Fitting a nanobody to an acidic, aromatic patch on CutA

The site on the bacterial divalent-cation tolerance protein CutA mixes carboxylates with aromatic rings, spread over strands, loops and helices. That poses a chemical problem: a binder has to cover the rings without stripping water from charged groups and leaving them unpaired. Every structure and outcome here is a computed view of that interface, not a laboratory measurement.

The target sequence: MISKPITVFTTTDSLEEARKLAQTVVGKKLAACAQISEIESFYTWENEVQNESEFRILFKTTRERYKDVEKAILELHSYDLPAIYAVDIDDIHEPFGEWIADNSTGN

The starting nanobody: QVQLQESGGGLVQAGGSLRLSCAASGRSISDYNMGWFRQAPGKEREFVAAIGWYNGKTNYADSVKGRFTISRDNAKNTVYLQMNSLKPEDTAVYYCAAGGPGHIRRGYDYWGQGTQVTVSS

Modelled complex:
Amino acid sequence: MISKPITVFTTTDSLEEARKLAQTVVGKKLAACAQISEIESFYTWENEVQNESEFRILFKTTRERYKDVEKAILELHSYDLPAIYAVDIDDIHEPFGEWIADNSTGN
Amino acid sequence: QVQLQESGGGLVQAGGSLRLSCAASGRSISDYNMGWFRQAPGKEREFVAAIGWYNGKTNYADSVKGRFTISRDNAKNTVYLQMNSLKPEDTAVYYCAAGGPGHIRRGYDYWGQGTQVTVSS
């Protein structure tokens, strides 16, 4: 049984929250790994472009686990309307794809 | 350009309740995350509670969970903090704040002048 590898993204306003999300999702084996980046966000709010630092979390997991990852994020995320989305991995180094699947079992 | 005015502070015995109000003017608060913060003498300002702009999702500091409730009434352009089971350690100046969608525990753009809450034993 070969699970399709994906990345799932979300964004938080603090490193502490990002770390908690990462530890929880990986610890529950909902994703094989999580990567945290500090990012600069630009968006329009009240007709003005805002510029803020945020933290993006990238989870490497499988399509089979997407809803479990989304649920875990929603339970912990402080944002009222959090960004949560997935991107398919079109090409992957095969042993790495196997490692993702082996570690995204949902225990 | 939103202006915030807190009210409802005062002196209360431990175990008592108070309801703080934050009246906003200049702009509707319907598009803002709204928060309450507090600062005791000699301490840094700390997060108390926040309520979101989209679905009204709430966030609370661990020290007040179960005792305090934040709410908003967009039609009255007002935010409330219901404080129950008050303790002496809740004594502080309480500030209302307004900010954008990513501002939960920090980064708020607009602040009120504060209202004093004193809890006696």

Numbering runs sequentially along each chain, with no antibody scheme. Substitutions are always in the nanobody, and each trial is compared with the reference, the best design so far.

The first trial combines G56K and K57T in CDR2 with I104Q in CDR3, and is predicted to bind far worse. In the reference, Gly56 and Lys57 make backbone hydrogen bonds to the target's Asp80, while Lys57 and Ile104 rest against its Ser78. The variant has no reliable placement, so the blame cannot be divided.

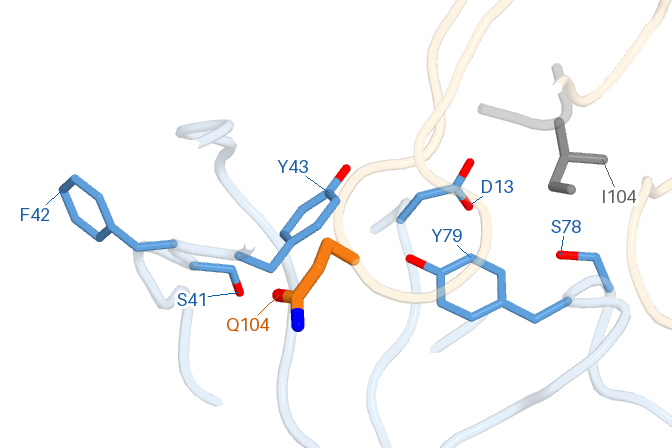
I104Q on the earlier pose near target Asp13, Ser78 and Tyr79, with the old side chain gray, the new one orange and target residues blue. Throughout, dashed lines are the polar contacts of just the one model drawn; the description keeps to bonds found in a majority of the models.

D31F, in CDR1, is strongly disfavored by the calculation. Asp31 only grazes the target's Trp45. A phenyl ring might seem a natural partner for that indole, but no dependable pose emerges, and so faint an original contact does not explain why.

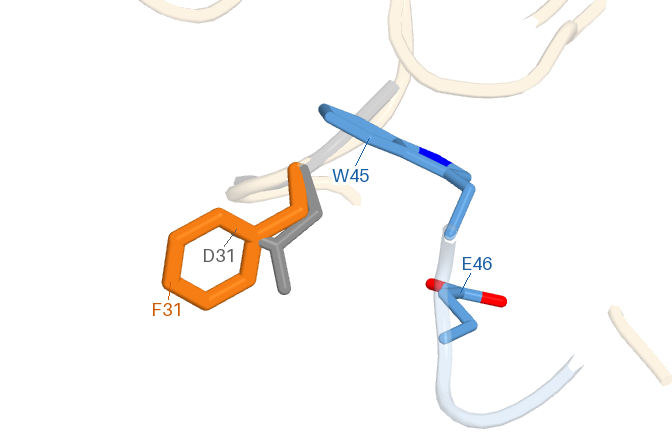
D31F laid onto the earlier pose, beside target Trp45 and Glu46.

Together, D31E, G52D and P101G are expected to hurt badly. Pro101 in CDR3 lies against the target's Tyr43 and Trp45, and glycine gives up both its ring and its rigidity. G52D puts an acid near the target's Asp80. Either could matter, but the complex is too uncertain to tell.

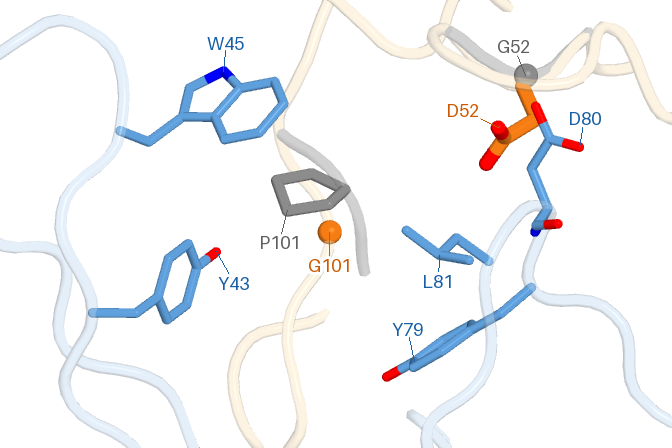
P101G and G52D on the earlier pose, with target Tyr43, Trp45 and Asp80.

With H103S, predicted binding is improved. His103 in CDR3 hydrogen-bonds to the target's Glu52, whereas serine sits against its Asp13 instead. Since a hydrogen bond is given up, the smaller side chain may simply let the loop settle more comfortably. This variant becomes the reference.

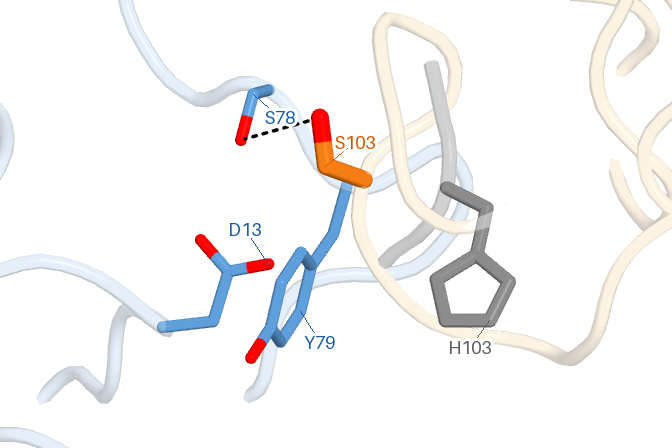
H103S, with the old binder laid onto the new pose, near target Asp13, Ser78 and Tyr79.

The CDR3 trio G99M, R105W and R106Y is predicted to be very damaging. Arg105 had formed a salt bridge with the target's Glu17, and Arg106 had leaned on its Asp13. No convincing pose remains, plausibly because aromatic rings replace positive charges facing acids.

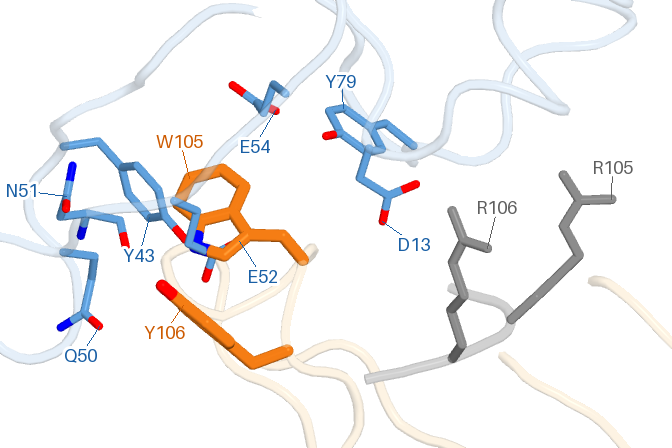
R106Y and R105W on the earlier pose, near target Asp13, Glu52 and Glu54.

R27K, G52P and P101L reduce predicted binding sharply. Arg27 and Gly52 were only marginal contacts, but Pro101 covered the target's Tyr43 and Trp45. Leucine keeps that position hydrophobic, yet the model cannot place this combination with confidence.

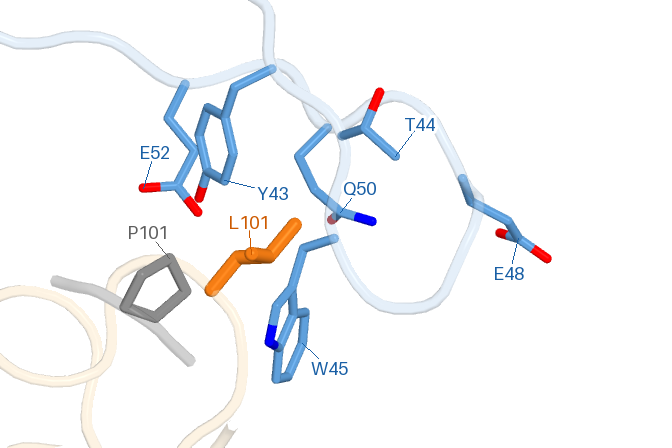
P101L on the earlier pose, beside target Tyr43 and Trp45.

Pairing D31F with W53R is predicted to bind worse. Phe31 merely brushes the target's Trp45, as aspartate did. In CDR2, Trp53's backbone hydrogen bond to the target's Asp80 disappears, and arginine hardly reaches that acid. New bonds elsewhere, including a salt bridge from Arg106 to the target's Glu17, apparently do not compensate.

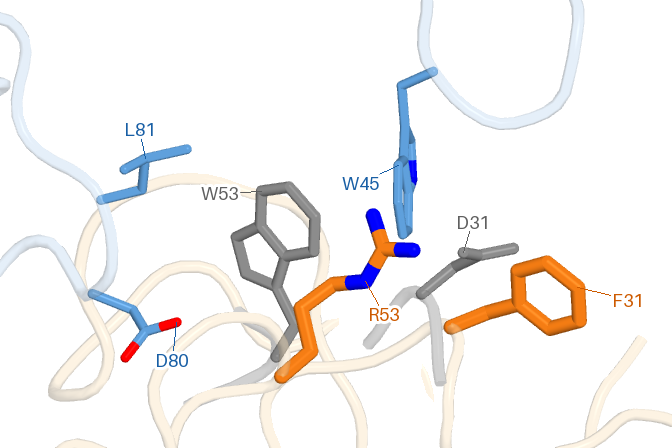
W53R and D31F with target Trp45, Asp80 and Leu81.

The calculation disfavors N55L with G102L. Leu55 keeps the backbone bond to the target's Asp80 and presses against that residue. Leu102 reaches the target's Tyr43 and Tyr79, where glycine had scarcely any contact, and Arg106 gains a salt bridge to its Glu52. Despite these additions, placing hydrocarbon beside carboxylates may carry a cost.

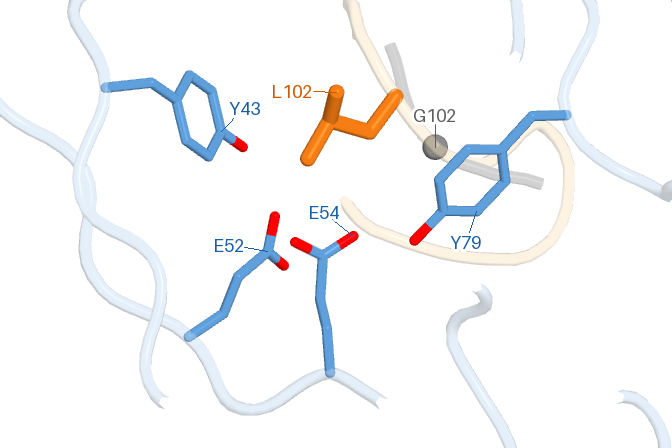
G102L among target Tyr43, Glu52, Glu54 and Tyr79.

N55S alone is predicted to bind much worse. Asn55 bonds to the target's Asp80 through the backbone, which serine should also manage, yet the pose becomes unreliable. The contacts offer no explanation.

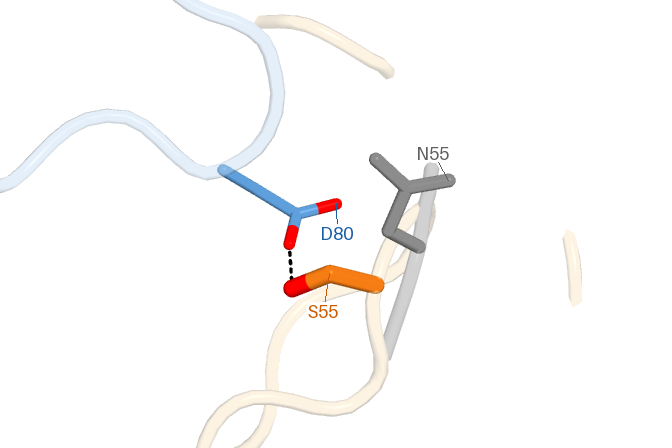
N55S beside target Asp80.

R105G with R106F is expected to hurt severely. The target's Glu17 and Asp13 lose their arginine neighbors, and no trustworthy arrangement is found. This second removal of both charges suggests that at least one matters.

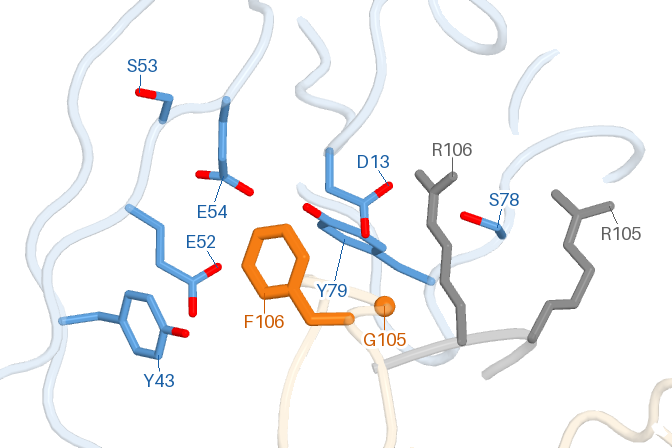
R106F and R105G on the earlier pose, near target Asp13, Glu52 and Glu54.

For R27I and Y32F in CDR1, predicted binding is greatly reduced. Tyr32 lies against the target's Trp45 and Glu46 and hydrogen-bonds to the latter. Phenylalanine lacks the hydroxyl, a possible reason the pose turns uncertain, although the lost charge of Arg27 could also contribute.

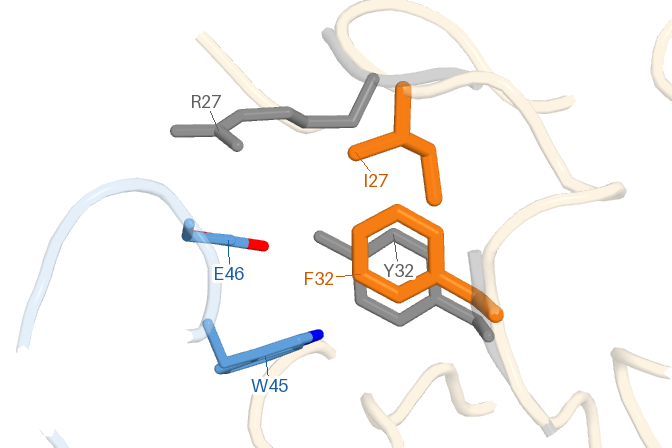
Y32F and R27I beside target Trp45 and Glu46.

N55S combined with G102R is predicted to be advantageous. Arg102 stretches along the target's Tyr43 and Tyr79, forms salt bridges with its Asp13, Glu52 and Glu54, and hydrogen-bonds to the backbone of its Ser53. Ser55 adds a hydrogen bond to the target's Asp80. Because N55S alone fared poorly on the same reference, arginine is the likely driver: like leucine it can cover rings, but it also pairs with the acids beside them. Both substitutions enter the reference.

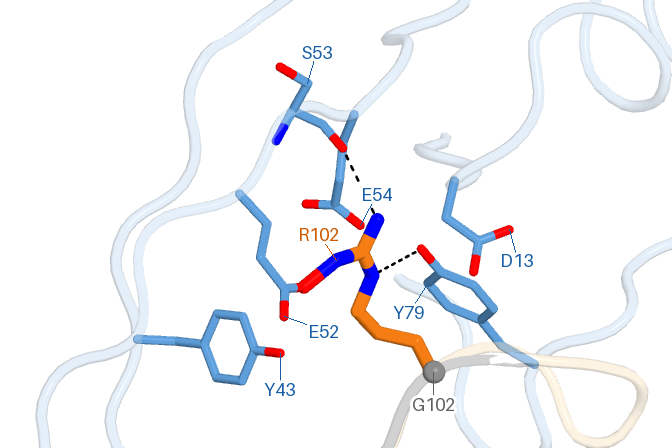
G102R with target Asp13, Tyr43, Glu52, Ser53, Glu54 and Tyr79.

G56E, S103N and Y110N are heavily disfavored by the calculation. Position 56 loses its backbone bond to the target's Asp80 and brings a like charge near it. Asn110 abandons the hydrogen bond and packing that Tyr110 gave the target's Glu46. Asn103 keeps serine's bond to the target's Ser78 and adds one to Asp13, but leaves Tyr79, and Pro101 slips off the target's Tyr43.

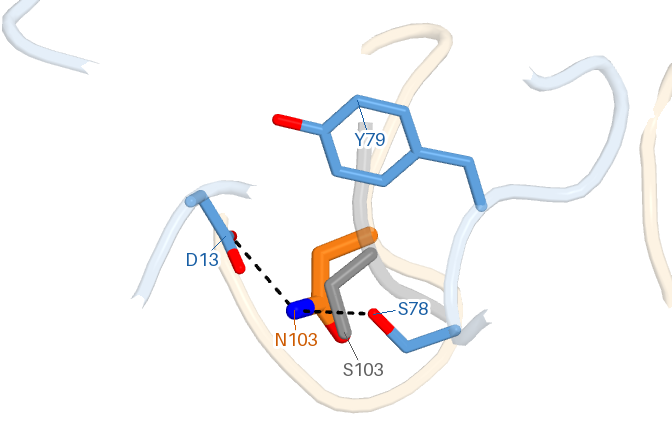
S103N near target Asp13, Ser78 and Tyr79.

S30E is predicted to be tolerated, with binding about unchanged. Neither serine nor glutamate at this CDR1 position makes a lasting contact with the target. The reference stays as it is.

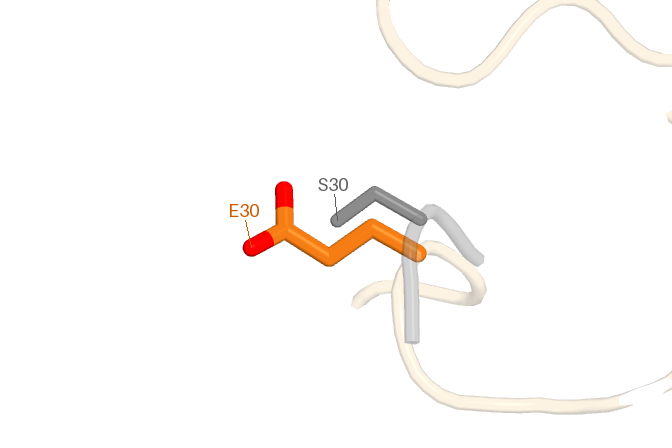
S30E, with no target residue close enough to be drawn.

The combination S55R, G56T and P101Y is predicted to bind far worse. The substituted positions look well engaged: Arg55 and Thr56 bond to the target's Asp80, and Tyr101 still covers its Tyr43 and Trp45. However, Trp53 loses its backbone bond to Asp80, and Arg102 no longer lies against the target's Glu54. The added bulk may be displacing neighbors.

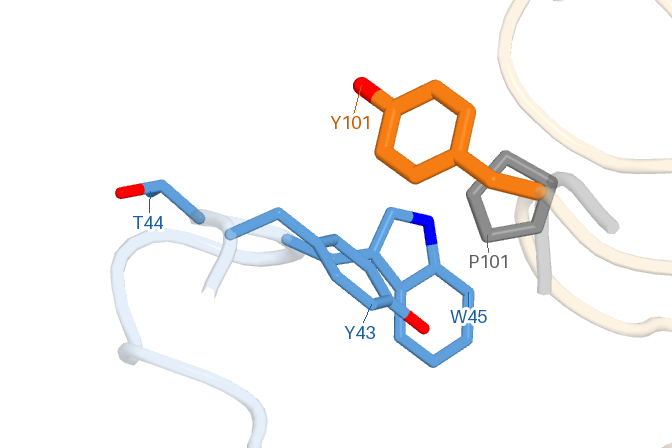
P101Y beside target Tyr43, Thr44 and Trp45.

S28T, S30E and D109H together are expected to help. Positions 28 and 30 stay clear of the target, while His109 in CDR3 settles against its Trp45, which aspartate did not steadily touch. Arg102 gives up its salt bridge to the target's Asp13. S30E alone was neutral, and the new ring contact is a plausible source of the gain, though S28T is not ruled out. All three are carried forward.

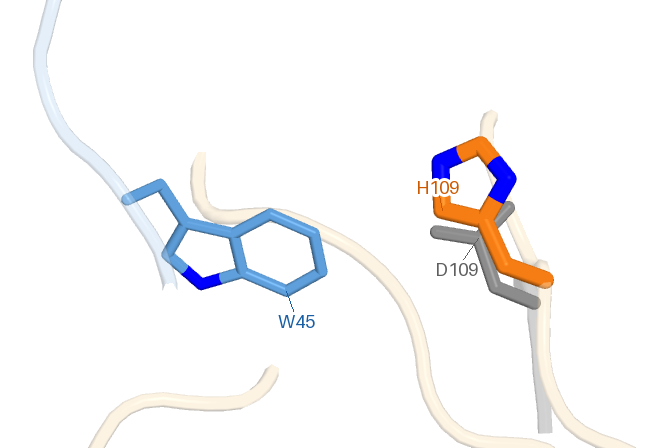
D109H beside target Trp45.

With G52L and Y110H, predicted binding falls steeply. Leucine adds bulk where Gly52 skirted the target's Asp80, and the shorter histidine may not reproduce Tyr110's hydrogen bond to its Glu46. Without a credible pose, both ideas remain guesses.

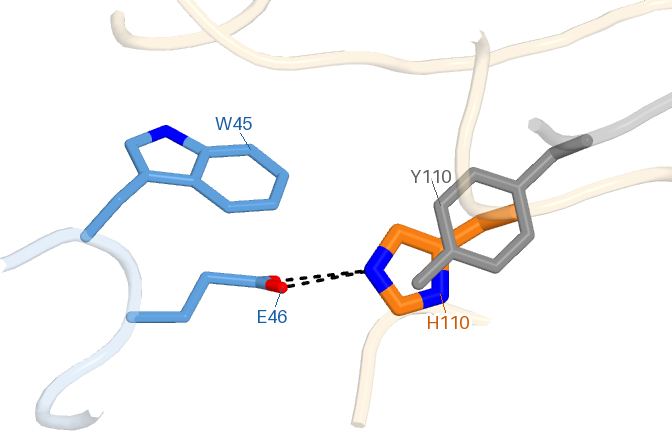
Y110H near target Trp45 and Glu46.

S103T is disfavored by the calculation. Threonine preserves the hydrogen bond to the target's Ser78 and the contact with its Tyr79, and also touches its Asp13. Meanwhile Arg106 loses its own bond to Ser78. Even one extra methyl seems to crowd this spot, consistent with serine's advantage over histidine.

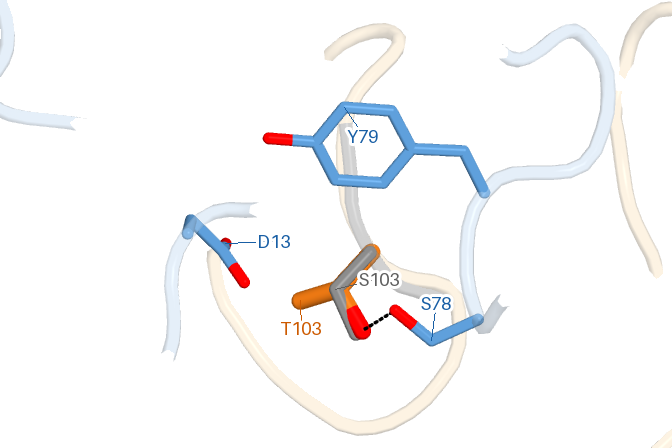
S103T among target Asp13, Ser78 and Tyr79.

Y32T with R102F is predicted to be highly damaging. Thr32 still meets the target's Trp45 but lets go of its Glu46. Phe102 covers the target's Tyr43 and Tyr79 but cannot form arginine's salt bridges to Glu52 and Glu54. The pose shifts, and Ser103 and Ile104 lose their hydrogen bonds to the target's Ser78. Both substitutions remove polar anchors, so either may be responsible.

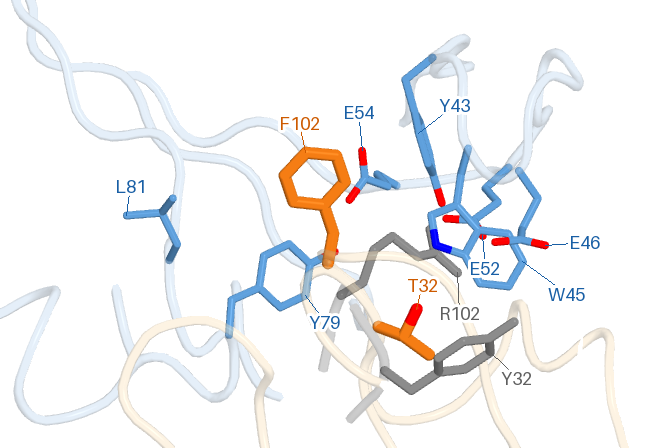
R102F and Y32T with target Tyr43, Trp45, Glu46, Glu52, Glu54 and Tyr79.

The best design overall carries S28T, S30E, N55S, G102R, H103S and D109H. It is predicted to bind far better than the start, with moderate confidence in the modelled interface.

Its sequence: QVQLQESGGGLVQAGGSLRLSCAASGRTIEDYNMGWFRQAPGKEREFVAAIGWYSGKTNYADSVKGRFTISRDNAKNTVYLQMNSLKPEDTAVYYCAAGGPRSIRRGYHYWGQGTQVTVSS

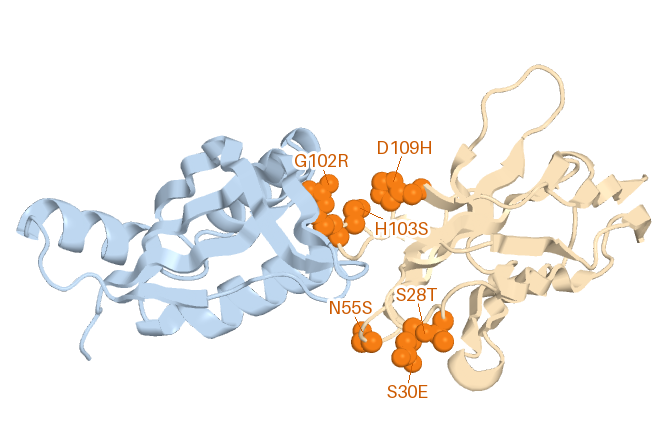
The final complex, with the target pale blue, the binder pale orange and the changed side chains as orange spheres.

The predictions favor a binder that covers this target's rings while pairing its acids. In CDR3, that means arginine at 102, spanning the target's Tyr43 and Tyr79 and pairing with Glu52 and Glu54, a small serine at 103 for the target's Ser78, and positive charge retained at 105 and 106, with Arg106 meeting the target's Asp13 and Glu17. The binder's Pro101, Tyr32 and His109 surround the target's Trp45, while Tyr32 and Tyr110 supply hydrogen bonds to its Glu46. CDR2 holds the target's Asp80 largely through backbone bonds from positions 53 to 56, with Ser55 favored only alongside Arg102.

The calculations argue against extra bulk at 103, greasy replacements for the CDR3 arginines, and loss of the tyrosine hydroxyls. They also discourage replacing Gly52, Gly56 or Pro101. Apart from position 103, these warnings rest on combined substitutions, so they are less certain for any single residue.